Editing a nanobody against ribosomal protein eL33

Our target is the large ribosomal subunit protein eL33 from Thermoproteota.

Here is the target sequence: MAETQIKVYTGVILGYRRGSNTQYERQMLIRVDGINSRSEASRLIGWRVAYRDKKGRVFKGKIVRVHGNKGVVIAVFDPPLPGQAIGDNVYIYPKGVILEF

And here is the starting nanobody, numbered sequentially along its chain: DVQLVESGGGLVQAGGSLRLSCAASGFTFSRYIMYWGRQAPGKGREWVSFISQGGGIRAYASSVKGRFTISRDNAKNTLYLQMNNLKPEDTALYYCAKGGGGFSWRDVDSWGQGTQVTVSS

Predicted structure:
Amino acid sequence: MAETQIKVYTGVILGYRRGSNTQYERQMLIRVDGINSRSEASRLIGWRVAYRDKKGRVFKGKIVRVHGNKGVVIAVFDPPLPGQAIGDNVYIYPKGVILEF
Amino acid sequence: DVQLVESGGGLVQAGGSLRLSCAASGFTFSRYIMYWGRQAPGKGREWVSFISQGGGIRAYASSVKGRFTISRDNAKNTLYLQMNNLKPEDTALYYCAKGGGGFSWRDVDSWGQGTQVTVSS
Repeated sequence: MAETQIKVYTGVILGYRRGSNTQYERQMLIRVDGINSRSEASRLIGWRVAYRDKKGRVFKGKIVRVHGNKGVVIAVFDPPLPGQAIGDNVYIYPKGVILEF
Repeated sequence: DVQLVESGGGLVQAGGSLRLSCAASGFTFSRYIMYWGRQAPGKGREWVSFISQGGGIRAYASSVKGRFTISRDNAKNTLYLQMNNLKPEDTALYYCAKGGGGFSWRDVDSWGQGTQVTVSS
């Protein structure tokens, strides 16, 4: 019943999540526009992410954790994003919103 | 002056379909995100769907998933909502709404008067 406010954020794909010797091919770091703190970013855990490439292919992911203290999140994509997606925009939207392209 | 005029509502049996239209004037239609909202008796307005300026991005409340389809025809300045498999809980006054600059229901700056949809069981 409390659906009086719907918000979709935009964000930028920063790169793959990496360990010392490891690239996590399904996990992307995303800077969320208008989100500037770990506290704000933590509210987005569980939210959906959509990326559409130049050919119209749609990739969907889910925010699974916060990275750092400056509004960066980690999203898991299936299928994985191509490296070309780095630097491109994504849409971030709550569960309960169905986004189509 | 912005004008949004909804039509296509009516009385329909559960499981039925209706197609709502919204004729827009007084602004450059193609430059704005457009919304459908609804208001059931005794309740506040709730968001149903939005569609981006070019129609390339569409969003829906989960309650209408797979049953409603939003579309627009920018050449005719018209917004549409195809409603299939209607349920009694879809009964409401349906509003067309003009967005501002973002994908937020709070950015709506103009509303039509609405068209009544009544779904009997």

Every structure and every effect on binding that follows is inferred by computation, not observed in an experiment.

We begin with A59S, in the binder's CDR2. Under this edit, predicted binding is worse. Ala59 lies lightly against the target's Val97, Ile98 and Leu99, and with serine the model finds no reliable placement for the binder. A hydroxyl is probably unwelcome among such greasy neighbours. The starting sequence remains our working design.

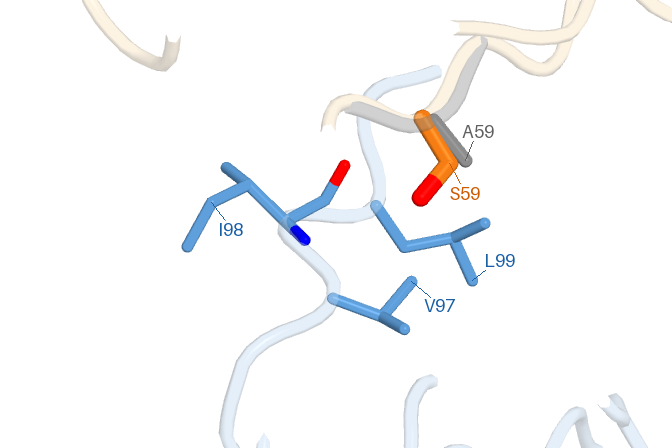
A59S laid onto the earlier pose, with the old side chain gray, the new one orange, and target Val97, Ile98 and Leu99 blue. Only one of the repeated predictions is pictured each time, with dashes for its possible hydrogen bonds; the text counts only contacts that most of the models share.

Next comes R58T, also in CDR2. Relative to the working design, it is expected to make a poorer binder. Arg58 pairs its backbone with the target's Glu100, forms a salt bridge with that residue, and hydrogen-bonds to the backbone of target Phe101. The threonine variant has no dependable pose, perhaps because a short, branched side chain lacks arginine's reach. We keep arginine.

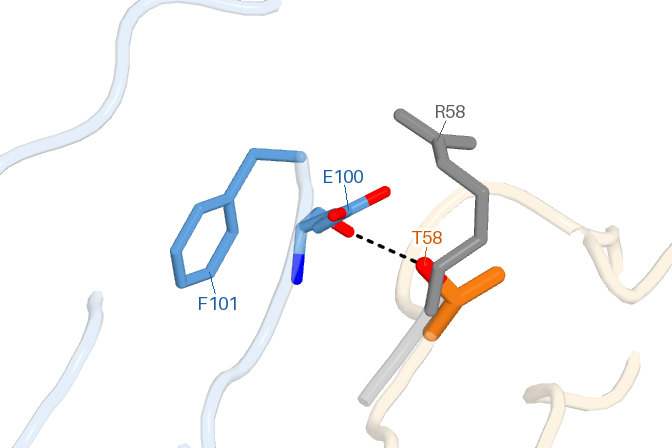
R58T beside the target's Glu100 and Phe101.

Now CDR2 is changed by G56Q, and what follows is a predicted impairment of binding. Gly56 only grazes the target's Glu100 and Phe101, and the variant cannot be placed with confidence. Such faint contacts do not explain the loss. Glycine stays.

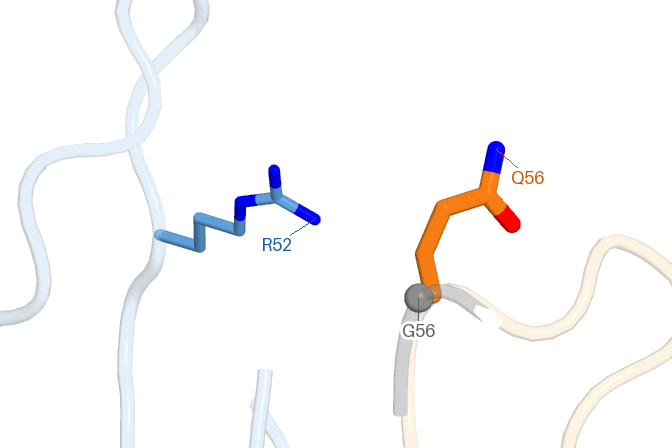
G56Q with the target's Arg52.

Carrying R106Y in CDR3, the nanobody is predicted to bind much as the working design does. Arg106 rests against the target's Gln5, whereas tyrosine just brushes Lys7. Elsewhere, binder Phe103 gains contact with target Thr10, while binder Trp105 loses its backbone hydrogen bond to target Ile6. These shifts may cancel, and the edit is not carried forward.

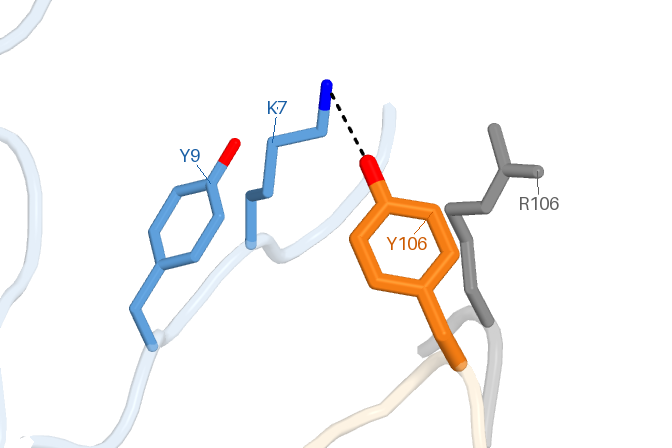
R106Y, with the old binder laid onto the new pose, near target Lys7 and Tyr9.

The R58K variant is expected to bind less avidly than the working design. Lysine keeps the positive charge, yet no trustworthy pose emerges. Taken with threonine, this suggests that charge alone is insufficient, and that arginine's broad, hydrogen-bonding tip suits the end of the target chain at Glu100 and Phe101. Arg58 remains.

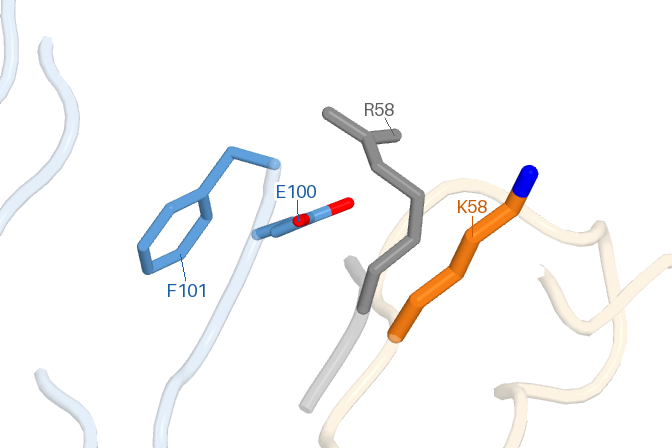
R58K beside the target's Glu100 and Phe101.

This round combines I57L in CDR2 with F103Y in CDR3. Under the pair, modelled binding is better. Leu57 keeps isoleucine's contacts with the target's Tyr91 and Leu99 and also reaches Phe101. Tyr103 keeps the backbone hydrogen bond and packing with target Val8 and adds Tyr91. Each covers more hydrophobic surface, so this round cannot tell us which deserves the credit. Both enter the working design.

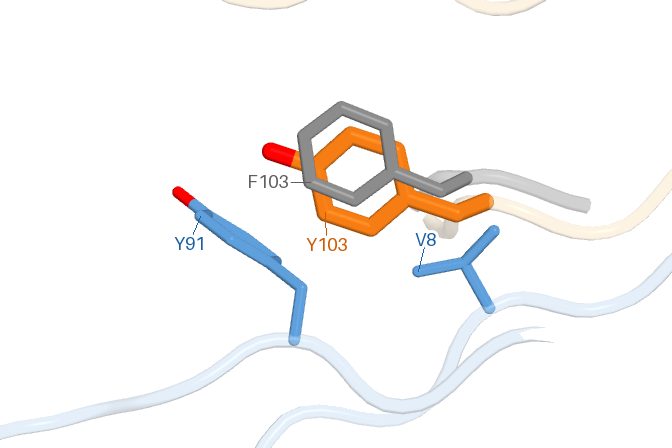
F103Y with the target's Val8 and Tyr91.

Relative to that new working design, S104D in CDR3 makes a better binder in the prediction. Ser104 only skims the target's Ile6 and Lys7. Aspartate settles against Lys7 and forms a salt bridge with it, so the gain plausibly comes from giving that positive charge a partner. We carry Asp104 forward.

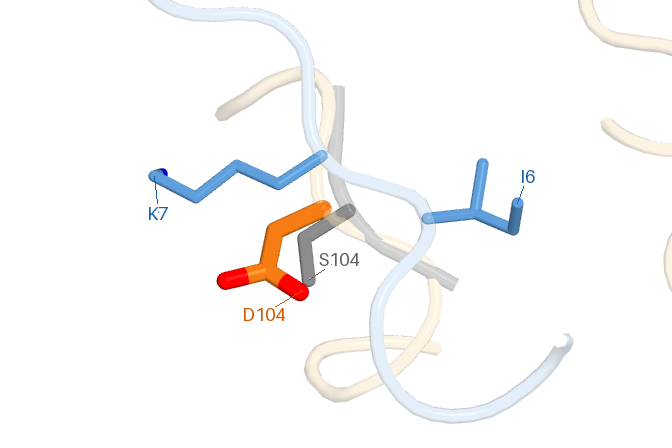
S104D next to the target's Ile6 and Lys7.

The binder is now changed by G56A and R58Y together, and the computed result is a severe impairment. Ala56 remains marginal to the interface. Tyr58 keeps the backbone bond to target Glu100 and lies against Glu100 and Phe101, but loses arginine's hydrogen bond to the Phe101 backbone. Binder Ala59 gains packing with target Leu99, while binder Tyr60 loses it with Glu100. Blaming the loss of arginine would fit the earlier rounds, but we cannot separate the edits. Neither is kept.

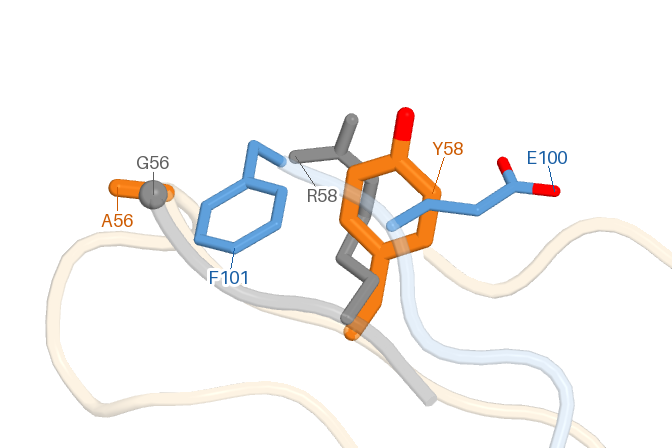
R58Y and G56A with the target's Glu100 and Phe101.

Carrying L57Y, the nanobody is predicted to be a far weaker binder than the working design. Leu57 nestles among the target's Tyr91, Leu99 and Phe101, and with tyrosine the model cannot settle on a complex. A space that accepts leucine or isoleucine may be too tight for a rigid ring tipped with a hydroxyl. Leucine stays.

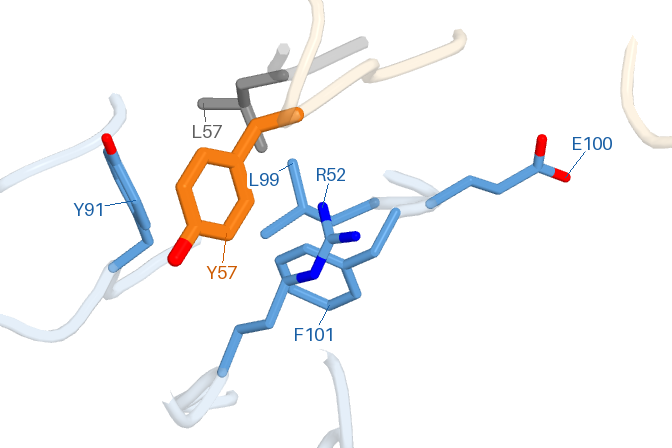
L57Y among the target's Arg52, Tyr91, Leu99, Glu100 and Phe101.

The Y103F variant is expected to bind about as well as the working design. Going back to phenylalanine preserves the backbone bond and packing with target Val8 and gives up Tyr91. So the hydroxyl seems to add little, which hints that Leu57 supplied most of the earlier paired gain. We continue with Tyr103.

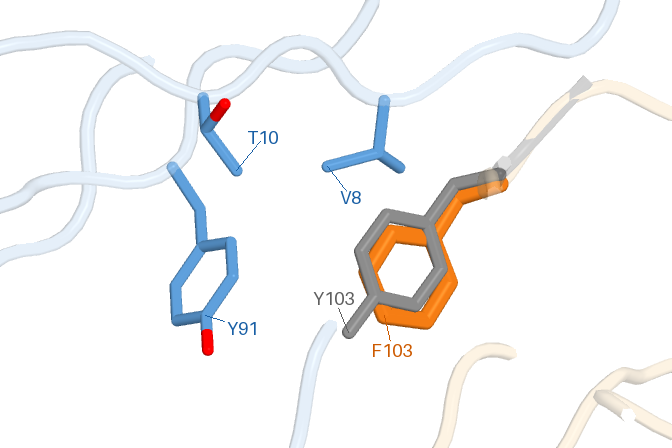
Y103F with the target's Val8, Thr10 and Tyr91.

Under D104T, predicted binding is much worse. Threonine still leans on the target's Lys7, but the salt bridge is gone. Serine and threonine, both neutral, now each trail aspartate, so charge appears to matter here more than contact alone. Asp104 is retained.

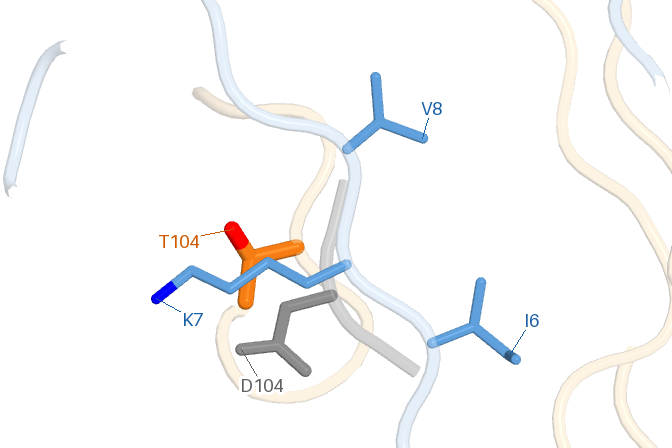
D104T alongside the target's Ile6, Lys7 and Val8.

Relative to the working design, Y103Q makes a far poorer binder in the model. Glutamine keeps the backbone bond and contact with target Val8 but loses Tyr91. Phenylalanine lost Tyr91 at no evident cost, so the missing ring is the likelier cause. Elsewhere, binder Arg58 gains packing and a salt bridge with target Glu100, while binder Arg106 comes near the like charge of target Lys7. We set the edit aside.

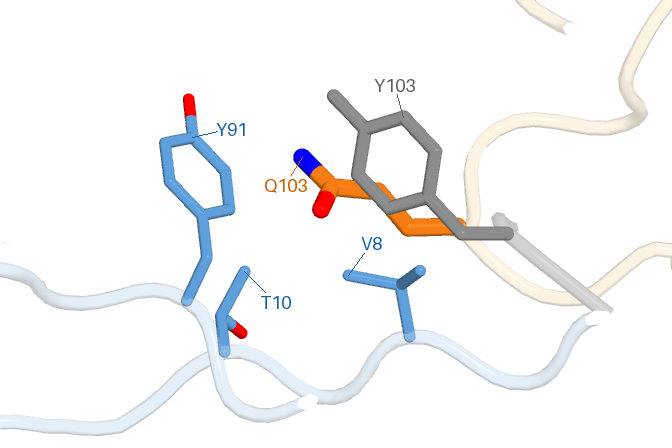
Y103Q with the target's Val8, Thr10 and Tyr91.

Next the binder is changed by G56D, with no net effect on predicted binding. Gly56 sits at the fringe of the target's Arg52, Glu100 and Phe101, and aspartate grazes just the latter two. Glycine is apparently not essential, though the contacts do not say why aspartate is tolerated when glutamine is not. The working design is unchanged.

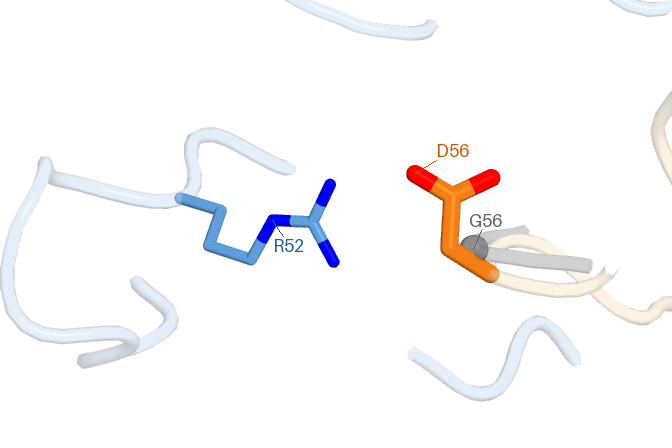
G56D with the target's Arg52.

Carrying both L57Q and D104I, the nanobody is expected to be a much weaker binder. No credible pose is found. One edit puts a polar amide where leucine meets the target's Tyr91, Leu99 and Phe101, and the other removes the charge that pairs with target Lys7. Either could be responsible, and we take neither forward.

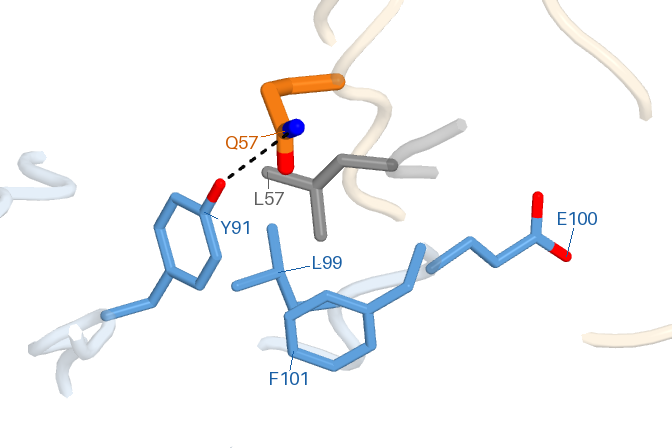
L57Q among the target's Tyr91, Leu99, Glu100 and Phe101.

The Y103W variant is predicted to bind less avidly than the working design. Tryptophan holds the backbone bond and packing with target Val8, without the Tyr91 contact. Phenylalanine makes those same contacts and fares better, so we might infer that a single six-membered ring fits this site better than a bulky double ring. Tyr103 stays.

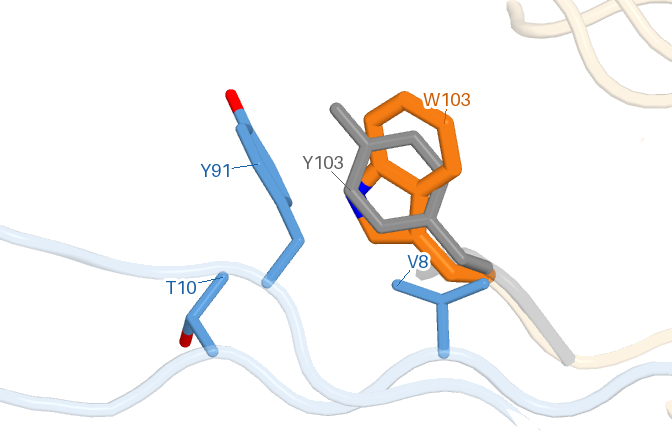
Y103W with the target's Val8, Thr10 and Tyr91.

Under G101T, in CDR3, computed binding is better. Neither glycine nor threonine makes a lasting contact with the target here. The changes appear elsewhere: the binder's framework Arg45 gains a backbone hydrogen bond with target Thr4, and its Trp105 now lies against target Gln5. Threonine may restrain a flexible loop and so help seat the start of the target chain. Thr101 joins the working design.

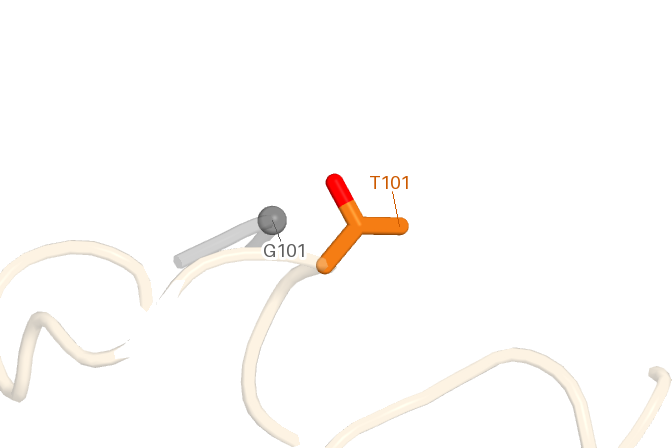
G101T, with no target residue near enough to be drawn.

Relative to this working design, A59E is expected to make a far poorer binder. Ala59 sits just within reach of the target's Val97, Ile98 and Leu99, and the glutamate variant yields no convincing complex. As with serine, a polar group seems misplaced here, and glutamate brings bulk and charge as well. We keep alanine.

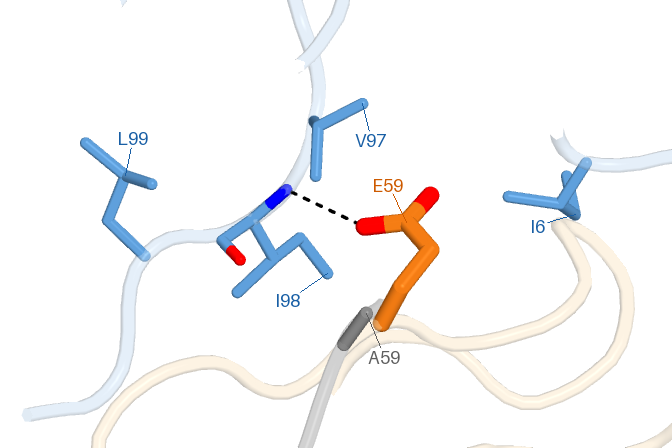
A59E near the target's Ile6, Val97, Ile98 and Leu99.

CDR3 is then changed by W105N, and the prediction is impaired binding. Trp105 covers the target's Gln5 and Ile6 and pairs its backbone with Ile6, whereas asparagine keeps only the packing against Ile6. The binder's Arg45 and Trp47 also lose their hold on target Thr4. The large ring probably helps steady this whole stretch of the target, and it stays.

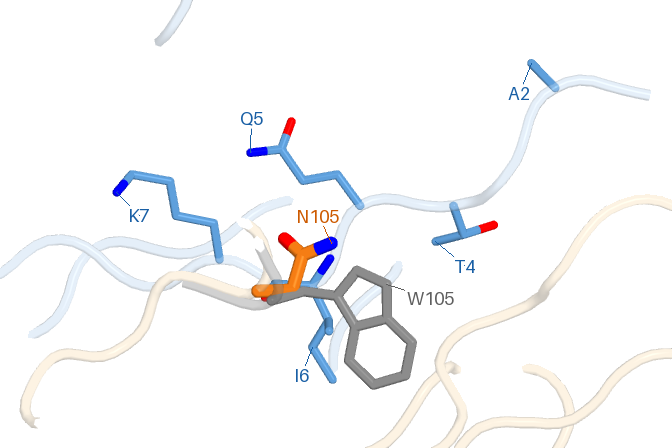
W105N with the target's Ala2, Thr4, Gln5, Ile6 and Lys7.

Carrying Y35R in CDR1, the nanobody is modelled as a far weaker binder than the working design. Tyr35 has only glancing contact with target Ile6, and arginine has no stable contact at all. Yet binder Arg45 and Trp47 let go of target Thr4, and binder Trp105 of Gln5, although binder Arg58 gains a salt bridge with target Glu100. Tyr35 may therefore support the residues that do the gripping. The edit is dropped.

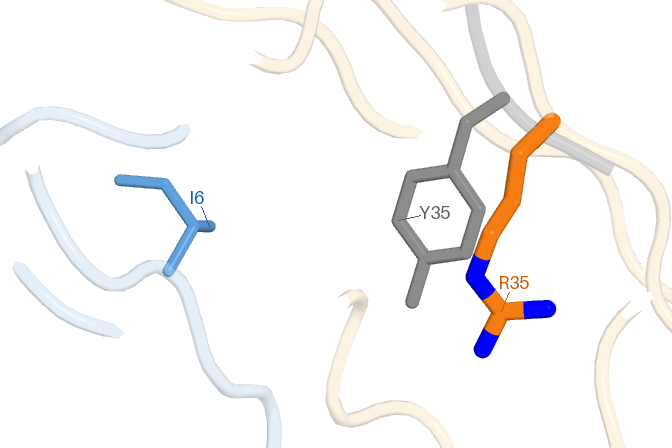
Y35R near the target's Ile6.

That leaves our best design, which carries I57L, G101T, F103Y and S104D. It is predicted to bind far better than the start, and its interface is modelled with confidence.

Its sequence is: DVQLVESGGGLVQAGGSLRLSCAASGFTFSRYIMYWGRQAPGKGREWVSFISQGGGLRAYASSVKGRFTISRDNAKNTLYLQMNNLKPEDTALYYCAKGGTGYDWRDVDSWGQGTQVTVSS

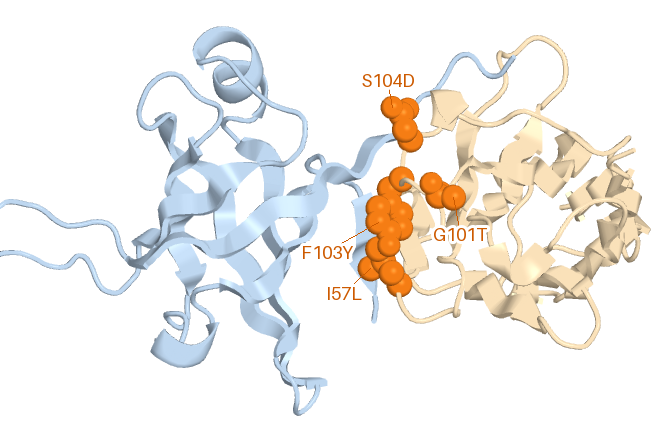
The whole final complex, with the target pale blue, the binder pale orange, and the side chains changed by I57L, G101T, F103Y and S104D as orange spheres.

So what does this target want? The predictions favor a binder that pairs backbone to backbone with both ends of the target chain. Near the beginning, the binder's Arg45, Trp105 and Tyr103 bond to target Thr4, Ile6 and Val8, respectively. Near the end, its Ser62, Tyr60 and Arg58 bond to target Gly96, Ile98 and Glu100. The binder's Trp47 and Phe50 add aromatic cover over target Ile6, Val8 and Val97.

On that frame, the predictions favor leucine at binder position 57 against target Tyr91, Leu99 and Phe101, arginine at 58, and a small nonpolar residue at 59. In CDR3 they favor tyrosine or phenylalanine at 103, a negative charge at 104 facing target Lys7, and tryptophan at 105. The binder's Thr101 and Tyr35 appear to help indirectly.

They argue against polar side chains at 59, tyrosine at 57, glutamine at 56, glutamine or tryptophan at 103, and a neutral residue at 104. They also discourage shrinking Trp105, putting arginine in place of Tyr35, or replacing Arg58, even with another positive charge.